# Mutating a minibinder against the copper chaperone PCu(A)C

An arginine projects from a strand of the copper chaperone PCu(A)C of *Robbsia andropogonis*, offering hydrogen bonds beside loops rich in proline and leucine. This mixed polar and nonpolar surface is the site addressed by a 69-residue minibinder.

Target sequence: MFMALGVLLTPWPLCTLPALAGVMPANAASGATTQAYTEAPIPSATHSAASESAYRSGEGVDVNHAWVRWLPGALPAAGYMTVTNRRSGPITLIGASSPDYGEVMLHQTVHTHDHDTMTAVTALTIPAGATVRMAPGAADGYHWMLMRPSHPIAVGQQVSLRLRLADGQTIVVSMTVGPPTRLQ

Starting binder sequence: QEPPLTPAERRFMKKARPLVRAVAKALGLSEEQEERFLDRLRRKKRENPAFGPDGINDEITDFLRELRQ

The two are predicted to dock like this:
């Protein structure tokens, strides 16, 4: 009965095999609003926003608004953040890991003429001075797919993501777990 | 009138329904809204056979935005 808790119950093939290719087929795995974010929460949620916005672990790279949309059941959680490269040269994100999740992947939702396509992203280059905003519905469609939590995850908790850069550096980001209703 | 469910769509819906139930409870959806959300997922699966759990997150965002109107 171990897999029953891994959030990745067999009931939901884990984005199925392509997303897990070479990683974990063993079993297929093996839920206000914009208005609230722009108006009401900002004044009162200065404390909350401050707790989400101010994690710098690598000089010259700012990460703000870092949060996880928790989803019930075996559904993957989604990680969001705004990354600004303040260095004089480009940076390249090549992945991430977490003590709180057994698998973390960068994904992009790409809107095509007929439908949306979701693609694993192995490298994301952020030019000097540029910002990438990962948020629900954002035009670029980037987000962290967070799977197989190592322990139960609850709204209001902090989880940690260690971003890996191509140059070998890492950036540790603390992320607030939010409810499925959070839109930004 | 839409065609009947294919076998692949039936398998998807069988697995999706308990997950959507949990999402609906967390979002406070009515039974009618829950069924609308399920139907939304069924159509996405029909449009894209590779549609899966990662896509459900985006659909929650779109569905909540529809409900705000």
């Amino acid at each position: 009965m171990f897999m029953a808790l891994g959030v990745l119950l067999t009931p939901w093939p884990l984005c199925t095999l392509p997303a897990l290719a070479g990683v974990m087929p063993a079993n297929a795995a093996s839920g206000a609003t914009t208005q609230a974010y722009t108006e009401a929460p900002i004044p009162s949620a200065t404390h909350s926003a401050a707790s989400e916005s101010a994690y710098r672990s690598g000089e010259g790279v700012d990460v703000n608004h870092a949060w996880v949309r928790w989803l019930p059941g075996a559904l993957p959680a989604a990680g969001y953040m705004t990354v600004t490269n303040r260095r004089s040269g480009p940076i390249t994100l090549i992945g991430a890991s977490s003590p709180d999740y057994g698998e973390v992947m960068l994904h992009q939702t790409v809107h095509t003429h007929d439908h949306d396509t979701m693609t694993a992203v192995t490298a994301l280059t952020i030019p000097a001075g540029a910002t990438v905003r990962m948020a629900p519905g954002a035009a670029d469609g980037y987000h962290w797919m967070l799977m197989r939590p190592s322990h139960p995850i609850a709204v209001g908790q902090q989880v940690s993501l260690r971003l890996r850069l191509a140059d070998g550096q890492t950036i540790v980001v603390s992320m607030t777990v939010g409810p499925p209703t959070r839109l930004q | 009138q839409e065609p009947p469910l294919t076998p692949a769509e039936r398998r998807f819906m069988k697995k999706a329904r308990p997950l959507v139930r949990a999402v609906a409870k967390a979002l406070g959806l009515s039974e009618e809204q829950e069924e609308r959300f399920l139907d939304r997922l069924r159509r996405k699966k029909r449009e894209n056979p590779a549609f899966g759990p990662d896509g459900i997150n985006d659909e929650i965002t779109d569905f909540l935005r529809e409900l705000r109107q």

Every structure and outcome here is predicted, and none is measured.

The arginine is target R69, which forms hydrogen bonds with N57 and T61 on helix 3 of the binder. On binder helix 1, L19, A22 and V23 lie against the target loop containing P72 and L75, while L27 meets target P180 and T181. In each round, a script mutates the best design so far, called the parent sequence.

## Round 1: A22T/N57R/R68N

As a result of A22T/N57R/R68N, predicted affinity falls sharply. In the parent sequence, A22 rests on target P72, N57 hydrogen-bonds to target R69 and Y80, and R68 grazes target L183. The variant cannot be placed reliably on the target. A new arginine beside target R69 could cause crowding and charge repulsion, but the three mutations cannot be judged separately.

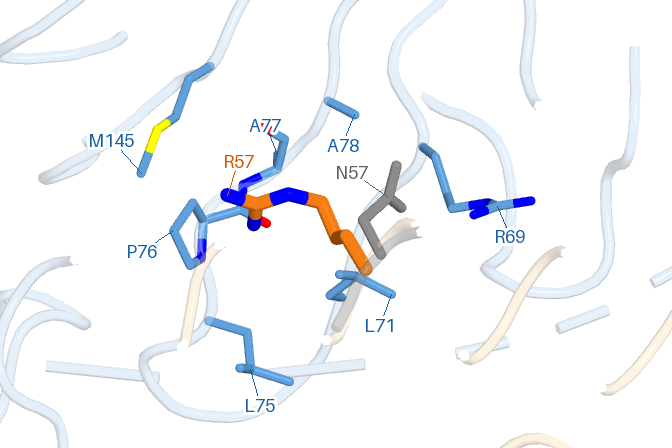
N57R, laid onto the earlier pose near target R69, L71 and P76, with the old side chain gray, the new one orange and target residues blue. Dashes in these pictures mark polar contacts in a single prediction; the discussion ignores those that don't recur across predictions.

## Round 2: T61G

The T61G variant seems, in the model, to bind far less strongly than the parent sequence. Binder T61 hydrogen-bonds to target R69 and fits against target P136 and L183, whereas the variant has no dependable bound structure. Glycine removes the side chain and tends to destabilize helices, so both effects may contribute.

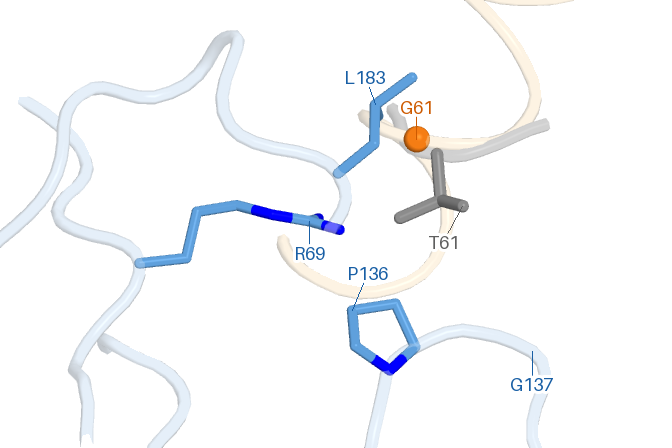
T61G beside target R69, P136, G137 and L183.

## Round 3: I56L

The computed outcome of I56L is a gain in binding. On helix 3, isoleucine contacts target L75, while leucine reaches target L71 as well. The binder shifts, and its N57 exchanges a hydrogen bond to target Y80 for one to the backbone of target P76, also meeting target A78. Moving the side-chain branch outward probably suits this leucine patch. I56L is carried forward.

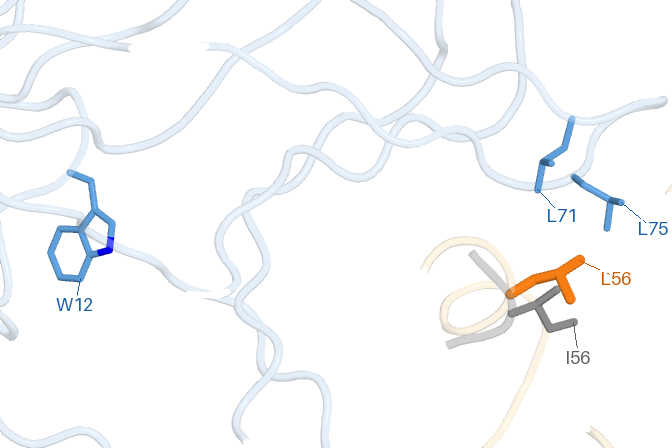
I56L with target W12, L71 and L75.

## Round 4: V23L

V23L is predicted to render the binder much less potent than the parent sequence. Either residue at this helix 1 position contacts target P72. However, binder L56 and N57 lose target L71, and N57 reverts from the target P76 backbone to Y80. The larger side chain may disturb the seating of helix 3.

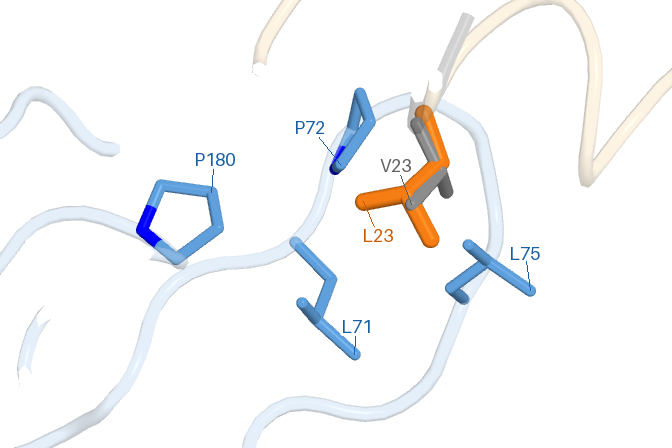
V23L among target L71, P72, L75 and P180.

## Round 5: G55Y

The G55Y mutant looks like an improvement in predicted binding. Glycine on helix 3 scarcely reaches target M118, whereas tyrosine lies against target T117 and M118 and hydrogen-bonds to the M118 backbone. This added grip on a strand apparently outweighs the contacts that binder P53 and L56 lose with target P76 and L71, respectively. G55Y joins I56L in the parent sequence.

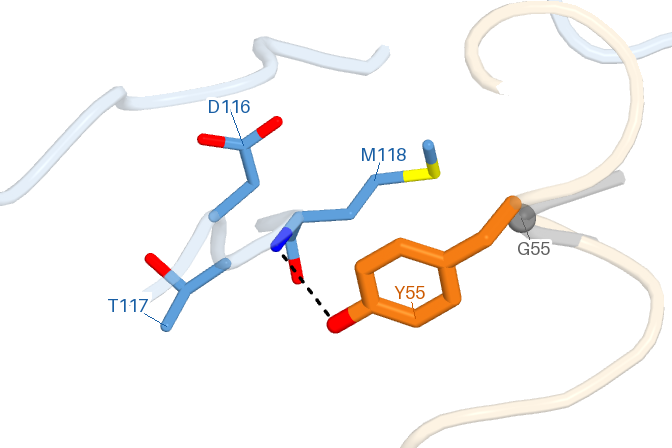
G55Y alongside target D116, T117 and M118.

## Round 6: D54N

With D54N, predicted affinity holds. Both acid and amide at this helix 3 position rest against target M145, although the pose shifts and binder R65 gains a hydrogen bond to the backbone of target L183. The negative charge appears dispensable, but without a gain the parent sequence keeps D54.

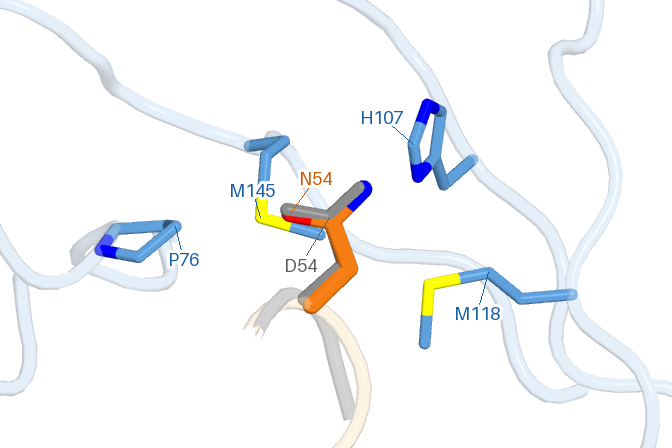
D54N near target P76, H107, M118 and M145.

## Round 7: I60L

The modelled I60L variant seems to bind far more weakly than the parent sequence. Isoleucine on helix 3 sits firmly against target L71, while leucine only skims target R69, L71 and P180. The two are isomers, so shape is the likely cause. The very exchange that helps at position 56 hurts here.

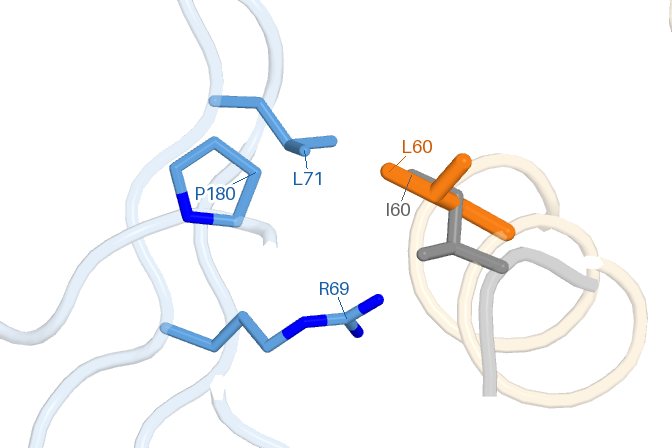
I60L facing target R69, L71 and P180.

## Round 8: L27Y

The predicted outcome of L27Y is a loss of binding. Leucine spans target P180 and T181, but tyrosine keeps only T181. Along helix 1, binder A22, V23 and A26 lose target P72, while L19 picks up target L71 and P72. The bulky ring plausibly displaces the helix along the loop.

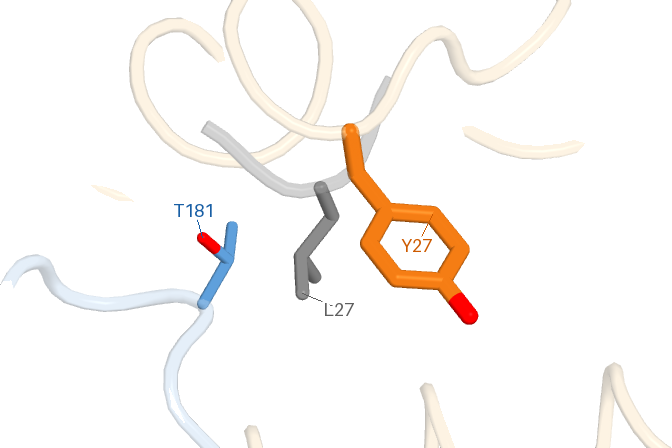
L27Y beside target T181, with the old binder laid onto the new pose.

## Round 9: N48D

N48D may make the binder less potent than the parent sequence, according to the prediction. From a binder loop, asparagine contacts target H115 and hydrogen-bonds to the backbone of target D116. Aspartate retains only a marginal contact with D116, probably because its side chain cannot donate a hydrogen bond and is repelled by the target's acid.

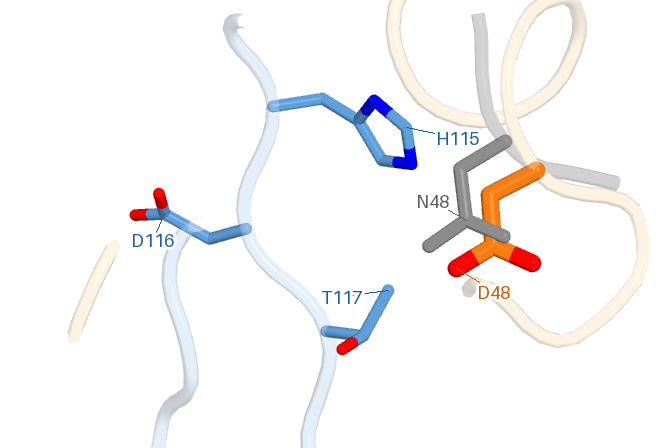
N48D next to target H115, D116 and T117.

## Round 10: L27M/P53L/I60L

The L27M/P53L/I60L mutant looks like a step forward in computed binding. Binder M27 keeps leucine's contacts with target P180 and T181. Binder L53, like the proline before it, only brushes target L75 and P76, and L60 again loosens the contact with target L71. Elsewhere, binder V23 gains target L71, and N57 gains a hydrogen bond to the target R69 backbone.

Since I60L alone is strongly unfavorable, its companions apparently offset or alter its effect, though this round cannot apportion credit. All three mutations enter the parent sequence.

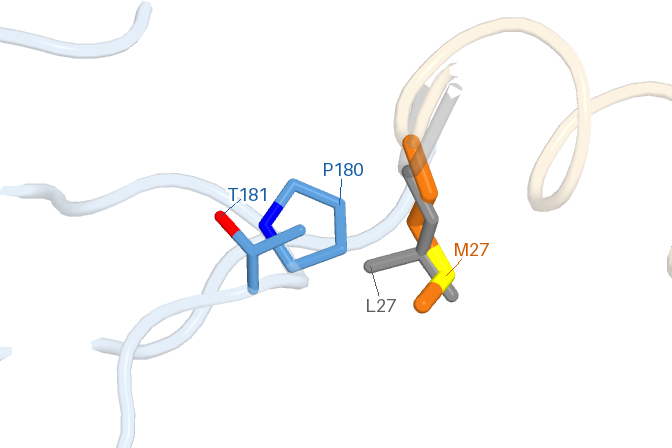
L27M against target P180 and T181, with the old binder laid onto the new pose.

## Round 11: L19V/E47A/D54R

As a result of L19V/E47A/D54R, modelled affinity decreases. Binder V19 still contacts target L75, but A47 on helix 2 gives up faint contacts with target D114 and H115, and R54 makes looser contact than aspartate with target M118 and M145. The contacts that binder V23 and N57 gain in round 10 also disappear. No single mutation can be blamed.

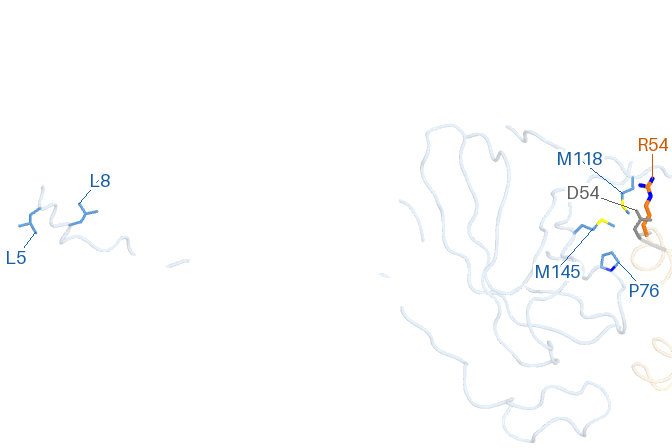
D54R with target L5, L8, P76, M118 and M145.

## Round 12: M27L

It seems from the prediction that the M27L variant binds far less strongly than the parent sequence. Leucine still meets target P180 and T181, yet binder V23 loses target L71 and binder L64 loses target T181. This reversion isolates a contribution from M27 when L53 and L60 are present. Its flexible, unbranched chain may let neighboring residues settle onto the target.

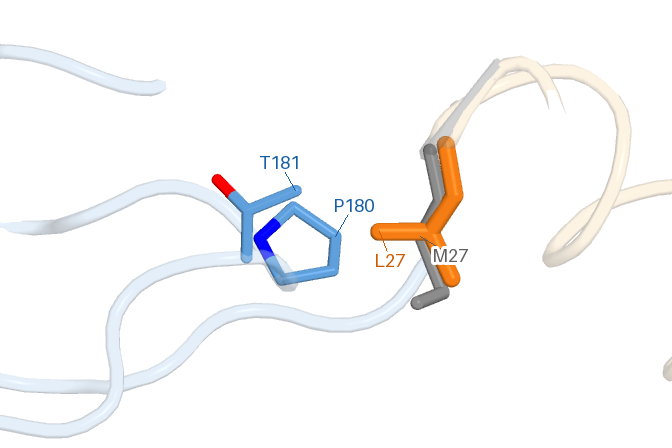
M27L beside target P180 and T181.

## Round 13: R65D

The expected outcome of R65D is no real change in binding. Arginine on helix 3 hydrogen-bonds to the backbone of target P136, while aspartate merely grazes target L183. Binder L56 also loses target L75. The hydrogen bond may be worth little because water can replace it. The parent sequence stays unchanged.

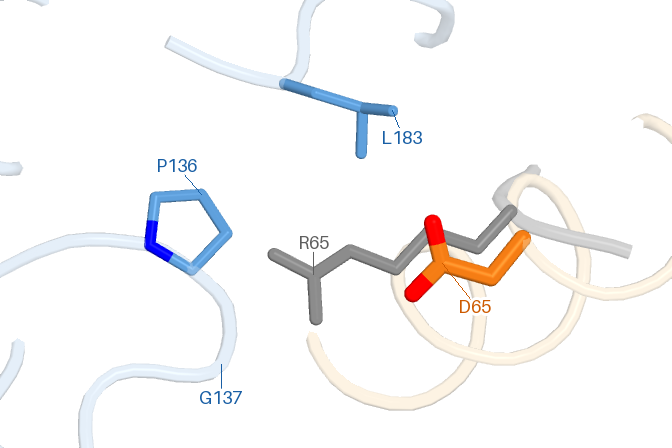
R65D near target P136, G137 and L183.

## Round 14: V23N

V23N is expected to leave the binder far less potent than the parent sequence. Valine contacts target L71 and P72. Asparagine keeps P72 and hydrogen-bonds to its backbone but loses L71, while binder N57 loses its hold on target P76 and A78. Together with V23L, this suggests that the position needs a side chain both compact and nonpolar.

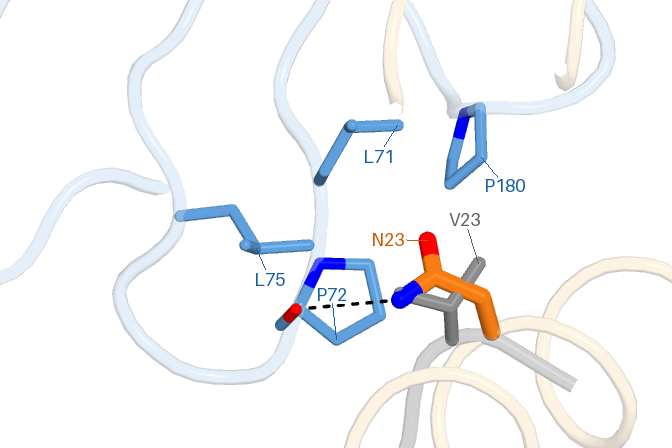
V23N among target L71, P72, L75 and P180.

## Round 15: R65Q

In predicted binding, the R65Q mutant looks like a wash. Glutamine gives up the hydrogen bond to target P136 and hardly reaches target L183, while binder K44 forms a salt bridge with target D116. Positive, negative and neutral side chains thus fare alike at binder position 65, and R65 stays.

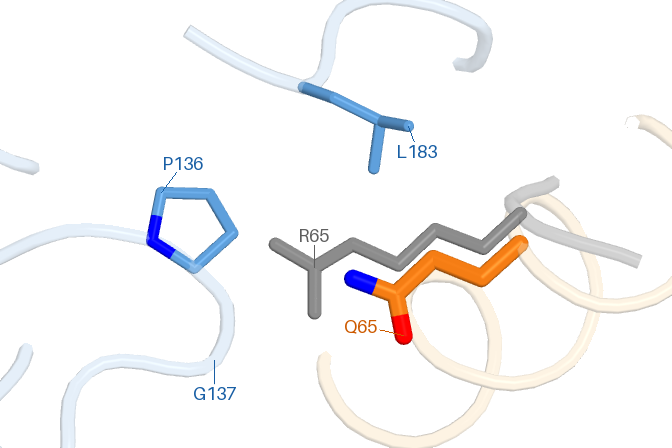
R65Q with target P136, G137 and L183.

## Round 16: E47A/D54R/D58A

As a result of E47A/D54R/D58A, computed affinity drops steeply. Neither alanine keeps a stable target contact, so the hydrogen bond from binder D58 to target T109 is gone. Binder R54 retains target M118 but loses M145, and the contacts gained in round 10 again vanish. The larger loss than in round 11 points toward D58A, although the two variants also differ at position 19.

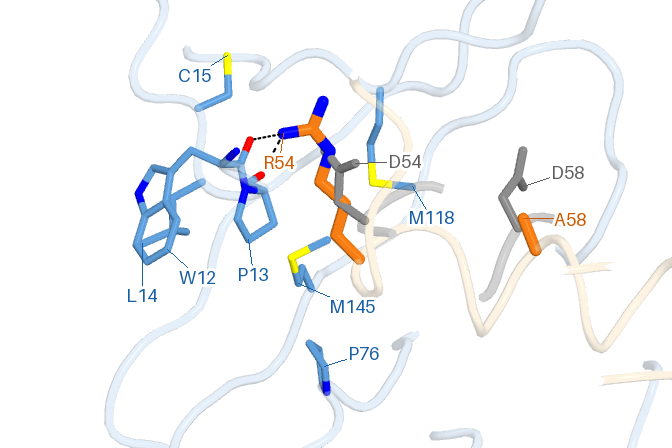
D54R and D58A with target residues including W12, P76, M118 and M145.

## The resulting design

The best design is the round 10 variant, which carries L27M/P53L/G55Y/I56L/I60L. It is predicted to bind far better than the starting binder, and its interface is modelled with confidence.

Final binder sequence: QEPPLTPAERRFMKKARPLVRAVAKAMGLSEEQEERFLDRLRRKKRENPAFGLDYLNDELTDFLRELRQ

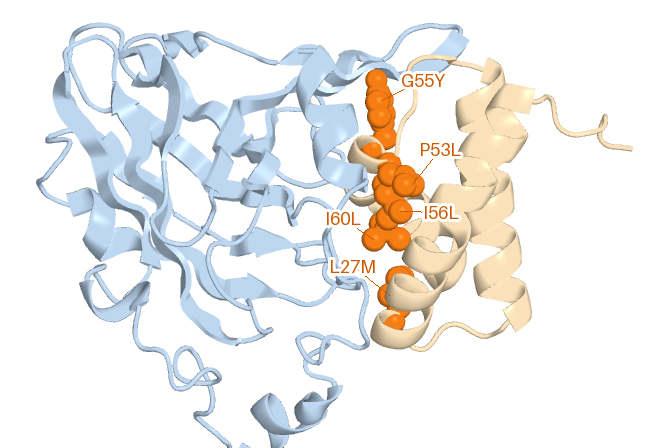
The final complex, with the target pale blue, the binder pale orange and side chains that differ from the start as orange spheres.

## What this target wants from a binder

The predictions favor a polar center flanked by closely fitted nonpolar side chains. At the center, binder N57 and T61 supply small, neutral hydrogen-bonding partners for target R69. The target's L71, P72 and L75 favor a compact valine at binder position 23 and leucine at 56. Target P180 and T181 favor methionine at 27, at least alongside binder L53 and L60. Along target H115 to M118, the preferred partners are tyrosine at 55 and a neutral amide at 48. Binder D58, which bonds to target T109, is probably worth keeping.

Binder position 65 tolerates changes of charge, and 54 accepts an amide. The predictions disfavor a larger or polar residue at 23, tyrosine at 27, an acid at 48, glycine at 61 and I60L without M27. Arginine at 54 or 57 is also suspect, though each appears only together with other mutations.